Student: The target is a peptidase C39-like domain-containing protein from Sedimentibacter: MGYKSINISLDVKQYYQNEDDWKDLVLKTGQETSTIGTSGCALTCGAMLEKIPPNTLYNDYNMKDLYCDWSKLPKYNISHEGVSDAEDAAFKLFLHVVLNKKPIILFGDDGKGKPLSTHFVIVRGFQGKVAVDPDGNYFPADSSLVPFKVYDPSTVNGYGNAKNADDFNDRFSIKSFRVPTKK

The starting minibinder is: MDEEPTDEDMERIREQLASFLEKQVNGSSDELRDYIRRKYGGKPISDLSFLELLDVFHWFARIR

Here is the predicted structure of the unmutated complex.
């Protein structure tokens, strides 16, 4: 048994929901303040997973809904996986990210029921310490969310700018994952 | 950084892993419960050795 420092980077592309090319695209007819820039964190995470810009998903794949329709993604099916607490999240992320090399979209809800109470980010890798068994297989060194690096589609102070899953869980409680499987 | 876990680290890691797996068995993971039944005779998680817990954890990763 031993510790090892590892650095895993997954094949996803960083986008921000407020980029000029797409921030003003409306996500709900008759609700002009609901745009990719203001409400498009899920769509932007789908874009990061697909490596397809948010405006291309919007225009060419008709992803124009306020609540992201994951079925419109071209290369991935998306399933839902519940998360009961931070330790559960950390161990499940270890399975997906470290063992299976799979990016994971996080959903969080701070429970306040106010604007900016929910958010999505994508886990893009792992940088930190793992434990190693006698056969050379990795297992968690702890239950920390800090090693799980994310891309946050938002730059809004006090809401976005998460660097890792621990930052995200501090602002929101992680409630579930969106788990991609290639079609 | 080739440090080794202390005995206290290994105890903590074992407890965290067992707690995680127990939650999955008690929740809705029928596949995990069936694997433990078939391979370890349906032992409770608390009776599995550390290497048995790791086998269960890595098997759980493979089916996800």
């Amino acid at each position: 048994m031993g510790y090892k420092s590892i650095n895993i980077s997954l094949d996803v592309k960083q986008y921000y929901q407020n980029e000029d090319d797409w921030k003003d695209l409306v996500l709900k007819t008759g609700q002009e303040t609901s745009t990719i820039g203001t409400s498009g964190c899920a769509l932007t995470c789908g874009a990061m997973l697909e490596k397809i810009p948010p405006n291309t998903l919007y225009n060419d794949y008709n992803m124009k809904d306020l609540y992201c329709d994951w079925s419109k993604l071209p290369k991935y099916n998306i399933s839902h996986e519940g998360v009961s607490d931070a330790e559960d999240a950390a161990f499940k992320l270890f399975l997906h990210v470290v063992l299976n090399k799979k990016p994971i979209i996080l959903f969080g809800d701070d429970g306040k029921g106010k604007p900016l109470s929910t958010h999505f980010v994508i886990v893009r890798g792992f940088q930190g310490k793992v434990a190693v068994d006698p056969d050379g297989n990795y297992f968690p060194a702890d239950s920390s969310l800090v090693p799980f690096k994310v891309y946050d589609p938002s730059t809004v102070n006090g809401y976005g700018n998460a660097k890792n899953a621990d930052d995200f869980n501090d602002r929101f409680s992680i409630k579930s994952f969106r788990v991609p499987t290639k079609k | 950084m080739d440090e080794e876990p202390t005995d206290e680290d290994m105890e903590r890691i074992r407890e965290q892993l067992a707690s995680f797996l127990e939650k999955q068995v008690n929740g809705s993971s029928d596949e995990l419960r069936d694997y433990i039944r078939r391979k370890y005779g349906g032992k409770p998680i608390s009776d599995l050795s550390f290497l048995e817990l790791l086998d269960v954890f890595h098997w759980f990763a493979r089916i996800r």

Tutor: All structures and binding changes here are computed predictions, not measurements.

Student: The first round swaps F20Y in the binder. Phe20, in helix 1, rests against target Phe91, Lys92 and Leu95. Might this variant be expected to bind more poorly?

Tutor: Yes, much poorer binding is expected, and the binder can't be placed reliably. Tyrosine adds only a hydroxyl, so this largely hydrophobic spot probably has no room or partner for it.

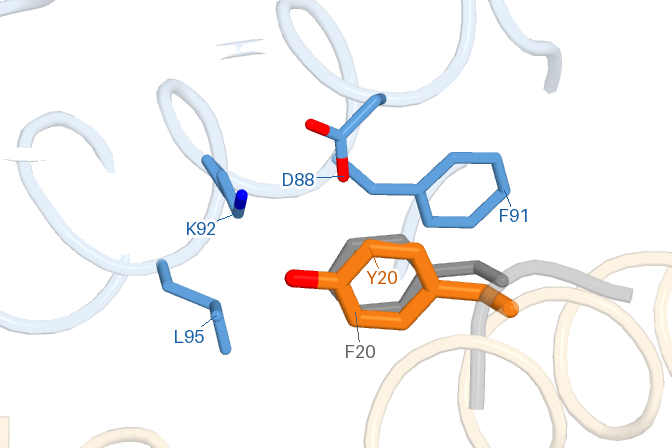
F20Y, with the old side chain in gray, the new in orange, and target Asp88, Phe91, Lys92 and Leu95 in blue. In every panel, a dashed line is a polar contact in that particular model; the text counts only contacts that most of the models share.

Student: Next come L17Y, F57M and F60S. Leu17 touches target Phe91, Phe60 touches target Leu95, and Phe57 sits among target Phe94, Leu95, Leu99, Phe139 and Pro140. Do you estimate that binding improves, suffers or holds?

Tutor: It likely suffers badly, with no dependable bound arrangement. Removing two rings from helix 3 may strip the hydrophobic core of the interface, though no single swap can be blamed.

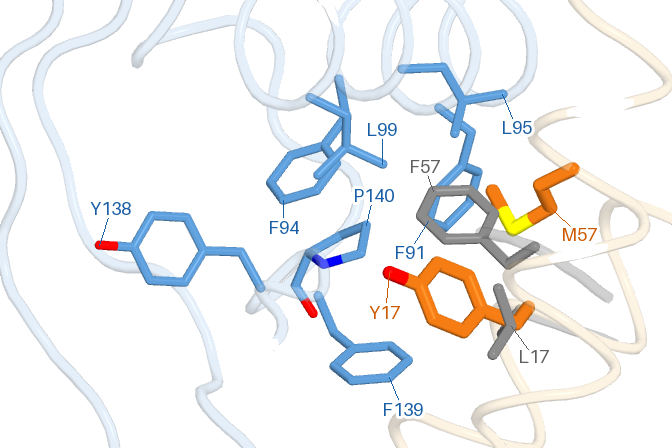
F57M and L17Y, with target Phe91, Phe94, Leu95, Leu99 and Phe139.

Student: Binder Ile13 lies against target Phe139 and Ala141. If I13V were built, would it beat the starting design?

Tutor: Probably not; it would fall short. Valine keeps both partners, but binder Asp9 loses its hydrogen bond to target Tyr3. Despite some new contacts elsewhere, the smaller side chain may leave this site underfilled.

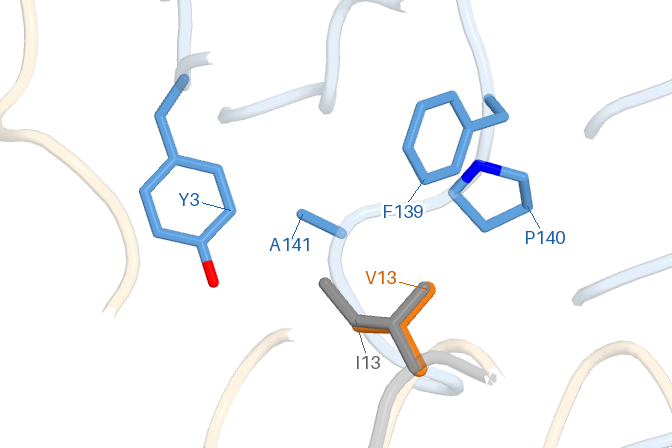
I13V, with target Tyr3, Phe139, Pro140 and Ala141.

Student: Now L17F, L54R and R64Y. Leu17 meets target Phe91, Leu54 meets target Phe139, and Arg64 pairs with target Glu81 while leaning on Leu95 and His96. Could these boost binding?

Tutor: No, they likely reduce it sharply, and no trustworthy complex emerges. A charge beside target Phe139, crowding at binder position 17 or the lost salt bridge could each contribute.

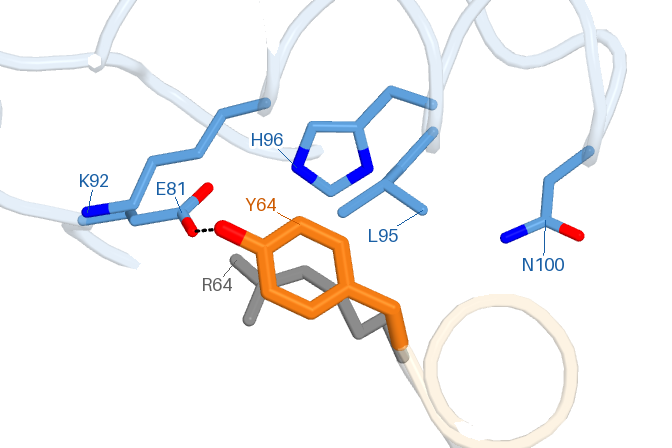
R64Y, with target Glu81, Leu95 and His96.

Student: What is the net effect of P5L, F20I and F60L? Pro5, in a loop, touches target Gly2 and Tyr3. Both phenylalanines touch target Leu95, and Phe20 also reaches its Phe91 and Lys92.

Tutor: A predicted net loss. Leu5 adds a backbone hydrogen bond to target Met1. However, Ile20 now meets target Glu87 and Phe91, and Leu60 meets Phe91, so both leave Leu95. Losing that aromatic packing may outweigh any gain in the loop.

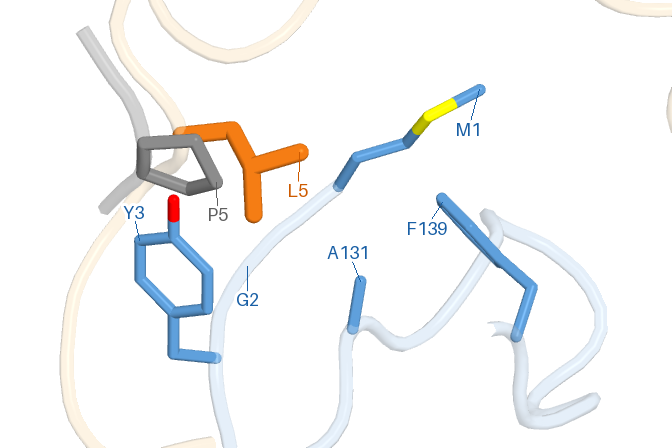
P5L, with target Met1, Gly2, Tyr3 and Ala131.

Student: Binder Lys23, in helix 1, forms salt bridges with target Asp85 and Glu87. Might K23R be expected to bind more poorly?

Tutor: No; it should bind better, and it becomes the current lead. Arg23 only grazes target Ser84, Asp85, Glu87 and Asp88, while binder Met10 gains target Phe139. Arginine suits an acidic patch, but these contacts don't clearly explain the improvement.

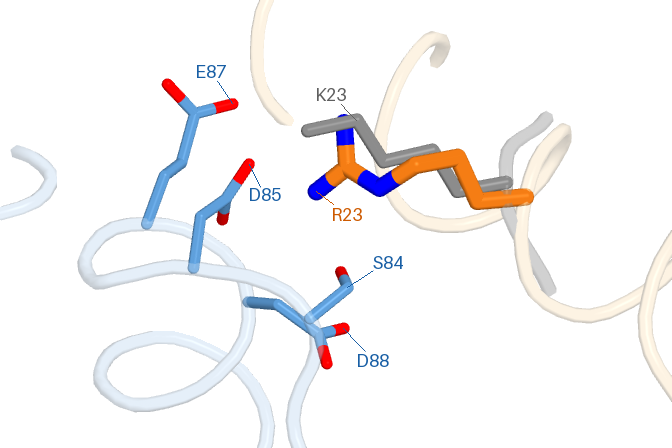
K23R, with target Ser84, Asp85, Glu87 and Asp88.

Student: Glu4, in the binder's strand, just brushes target Met1 and Tyr3. Estimate whether E4P improves, impairs or maintains binding.

Tutor: It likely impairs it. Pro4 makes little contact, and neighboring Glu3 loses its backbone hydrogen bond to target Tyr3. Proline's rigid ring may disturb strand pairing in this version of the binder.

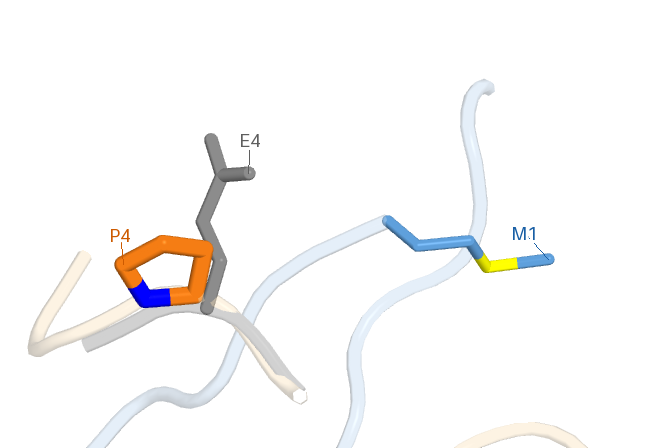
E4P, with target Met1.

Student: Take M1R, D9L, L17F and R23K. Binder Met1 has no lasting partner, Asp9 hydrogen-bonds to target Tyr3, Leu17 touches target Phe91, and Arg23 skims the acidic patch. Would this variant beat the current lead?

Tutor: Probably not; it would fall far short, with its placement uncertain. Every variant so far with an aromatic residue at 17 has fared this way, suggesting limited room, although other swaps always came along.

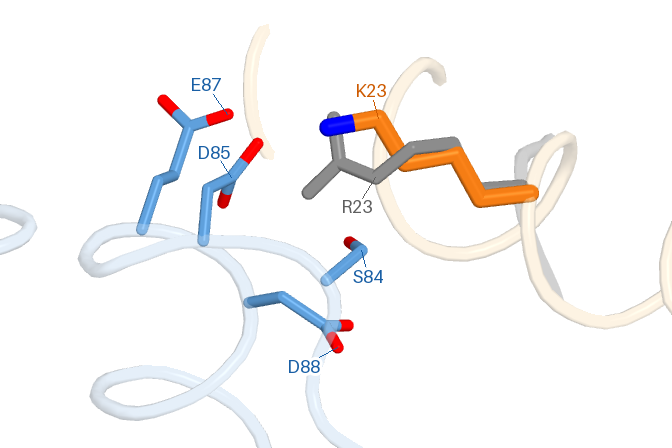
R23K, with target Ser84, Asp85, Glu87 and Asp88.

Student: Could D2G, P5I and Q16N boost binding? Asp2 grazes target Tyr3, Pro5 touches target Gly2 and Tyr3, and Gln16 contacts target Phe91 and hydrogen-bonds to its Ser143.

Tutor: No, binding likely stays level, so the lead stands. Gly2 in the binder still grazes target Tyr3, and Asn16 keeps only Phe91. Ile5 adds a backbone bond to target Met1 and reaches Ala131, but binder Met10 and Leu17 lose packing. Gains and losses may cancel.

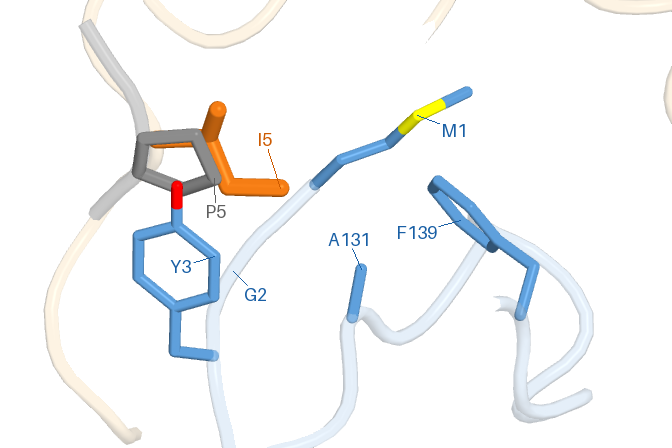
P5I, with target Met1, Gly2, Tyr3 and Ala131.

Student: What is the net effect of P5L alone, replacing that proline beside target Gly2 and Tyr3?

Tutor: A predicted net gain, and it is carried forward. Leu5 keeps those contacts, adds target Met1, Ala131 and Phe139, and bonds to Met1's backbone. Binder Asp2 also pairs with the backbone of target Tyr3. Unlike proline, leucine has a backbone NH to donate, which plausibly extends the strand pairing. The earlier loss with P5L therefore probably came from its companion swaps.

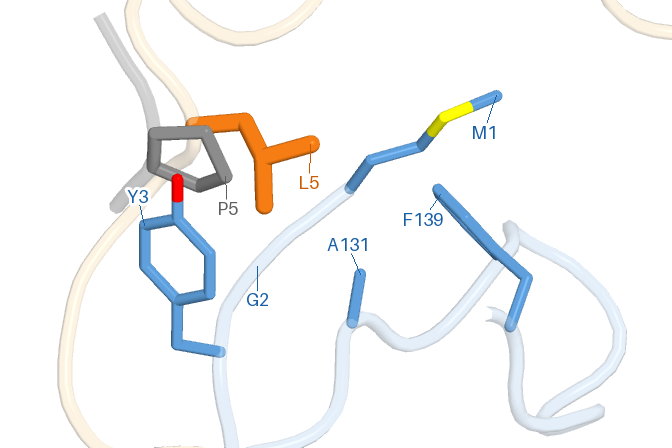
P5L, with target Met1, Gly2, Tyr3, Ala131 and Phe139.

Student: This round has I13H, S19R and R64Q. Ile13 touches target Phe139 and Ala141, Ser19 has no regular partner, and Arg64 engages target Glu81, His96 and Lys102. Might binding be poorer?

Tutor: No; it should be better, and all three join the current lead. His13 keeps isoleucine's partners and adds packing and a hydrogen bond with target Tyr3. Arg19 forms a salt bridge with target Glu87, and Arg23 with target Asp85, while Gln64 makes only faint contact. Helix 1's new polar interactions may outweigh those lost at the tail, but the swaps aren't separated.

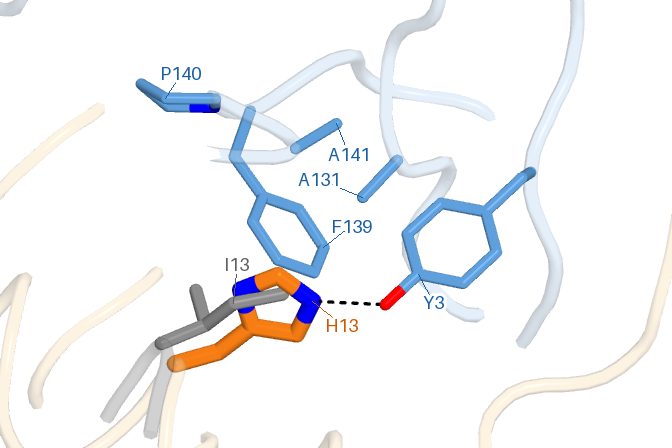
I13H, with target Tyr3, Phe139 and Ala141.

Student: Consider M1V, E4P, F50L and Q64I. Binder Met1 touches target Gly2 and Val132, and Phe50 touches target Met1 and Phe139. Glu4 only brushes the target's first two residues, and Gln64 its Glu81, His96 and Asn100. Does binding improve, suffer or hold?

Tutor: It likely improves, and all four are kept. Ile64 settles against target Leu95 and His96, a plausible hydrophobic gain, though it isn't isolated. Val1 keeps the same partners, Leu50 keeps only target Met1, and Pro4 stays peripheral. This time the strand pairing survives proline, perhaps because Leu5 secures it.

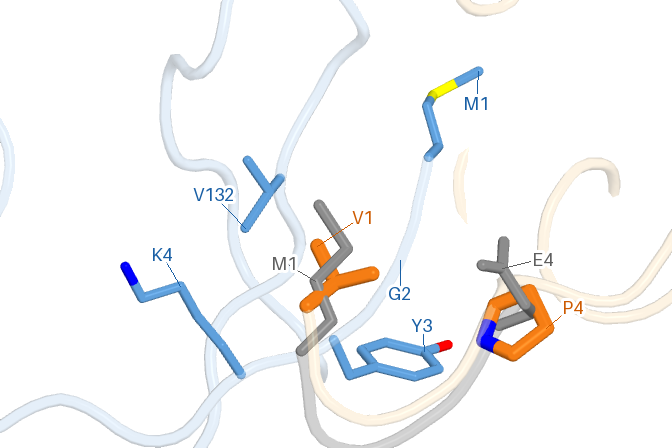
M1V and E4P, with target Met1, Gly2, Tyr3 and Val132.

Student: Now D9L, H13V and I64D. Asp9 touches target Tyr3, His13 engages target Tyr3, Phe139 and Ala141, and Ile64 covers target Leu95 and His96. If built, would this beat the current lead?

Tutor: Probably not; it would fall far short. Leu9 still touches target Tyr3, but Val13 keeps only Phe139, Asp64 hardly reaches His96, and binder Arg12 loses its hydrogen bonds to target Tyr3 and Ala141. Valine again seems too small, and aspartate probably suits the surface at target Leu95 poorly.

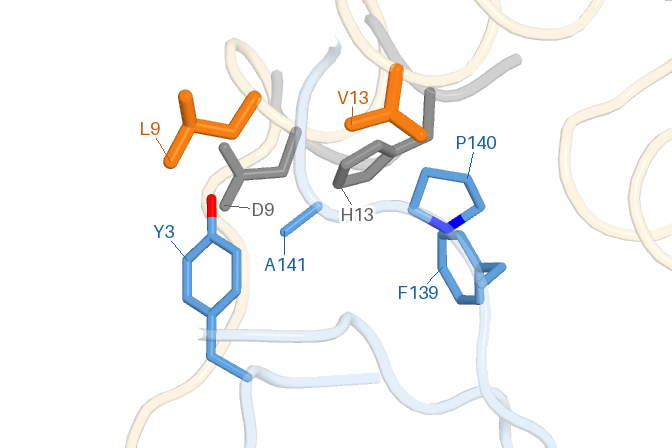
H13V and D9L, with target Tyr3, Phe139, Pro140 and Ala141.

Student: Could D9E, L54F and A61G boost binding? Asp9 meets target Tyr3, Leu54 meets target Phe139, and Ala61 touches target Leu99 while its backbone bonds to target Asn100.

Tutor: No, they likely reduce it greatly. Glu9 gains a hydrogen bond to target Tyr3, and Phe54 adds target Met1 and Asp133. But Gly61 loses target Leu99, and binder Arg12 loses its bond to target Ala141. Glycine may loosen helix 3, or phenylalanine may crowd its site. Extra contacts need not mean a better fit.

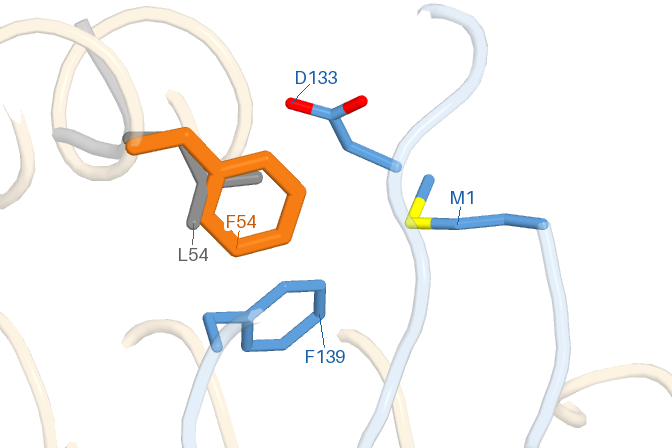
L54F, with target Met1, Asp133 and Phe139.

Student: What is the net effect of E3D, L5Y and R23D? Glu3 and Leu5 pair with and lie against the target's opening residues, while Arg23 engages target Asp85 and Asp88.

Tutor: A predicted net loss. Asp3 keeps its backbone bond but stops packing against target Tyr3. Tyr5 bonds to the backbone of target Val132 instead of Met1. Asp23 has no lasting contact, probably because the acidic patch repels it. Any of these could contribute.

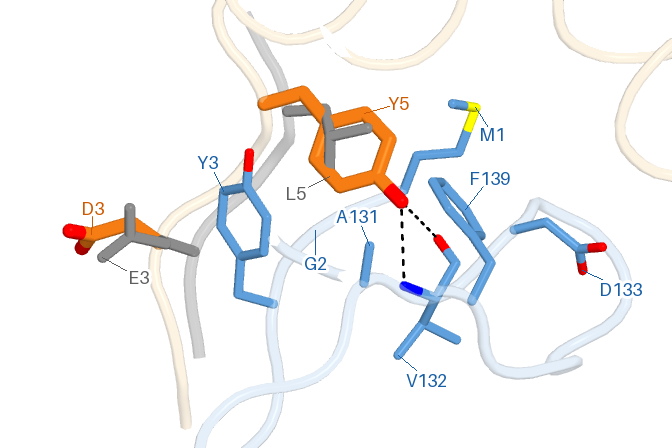
L5Y and E3D, with target Met1, Tyr3, Val132 and Phe139.

Student: Which design comes out best overall?

Tutor: The one carrying M1V, E4P, P5L, I13H, S19R, K23R, F50L and R64I, predicted to bind far better than the start: VDEPLTDEDMERHREQLARFLERQVNGSSDELRDYIRRKYGGKPISDLSLLELLDVFHWFARII

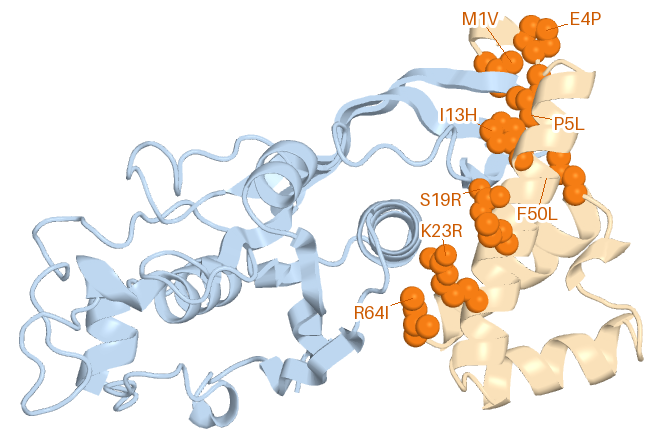
The final complex, with the target in pale blue, the binder in pale orange and side chains that differ from the start as orange spheres.

Student: So what does this target want from a binder?

Tutor: The predictions favor a hydrophobic center over target Phe91, Leu95, Leu99 and Phe139, with phenylalanines at binder positions 20, 57 and 60, leucines at 17 and 54, alanine at 61 and isoleucine at 64. At one edge, they favor backbone pairing with the target's opening residues, helped by binder Leu5, and hydrogen bonds from binder Arg12 and His13 to target Tyr3. At the other, they favor arginines at 19 and 23 facing target Asp85, Glu87 and Asp88.

Single swaps argue against tyrosine at 20, valine at 13, and proline at 4 while position 5 is still proline. Less certainly, combined swaps argue against aromatics at 17, smaller replacements for the central phenylalanines, charge or bulk at 54, glycine at 61, and acidic residues at 23 or 64.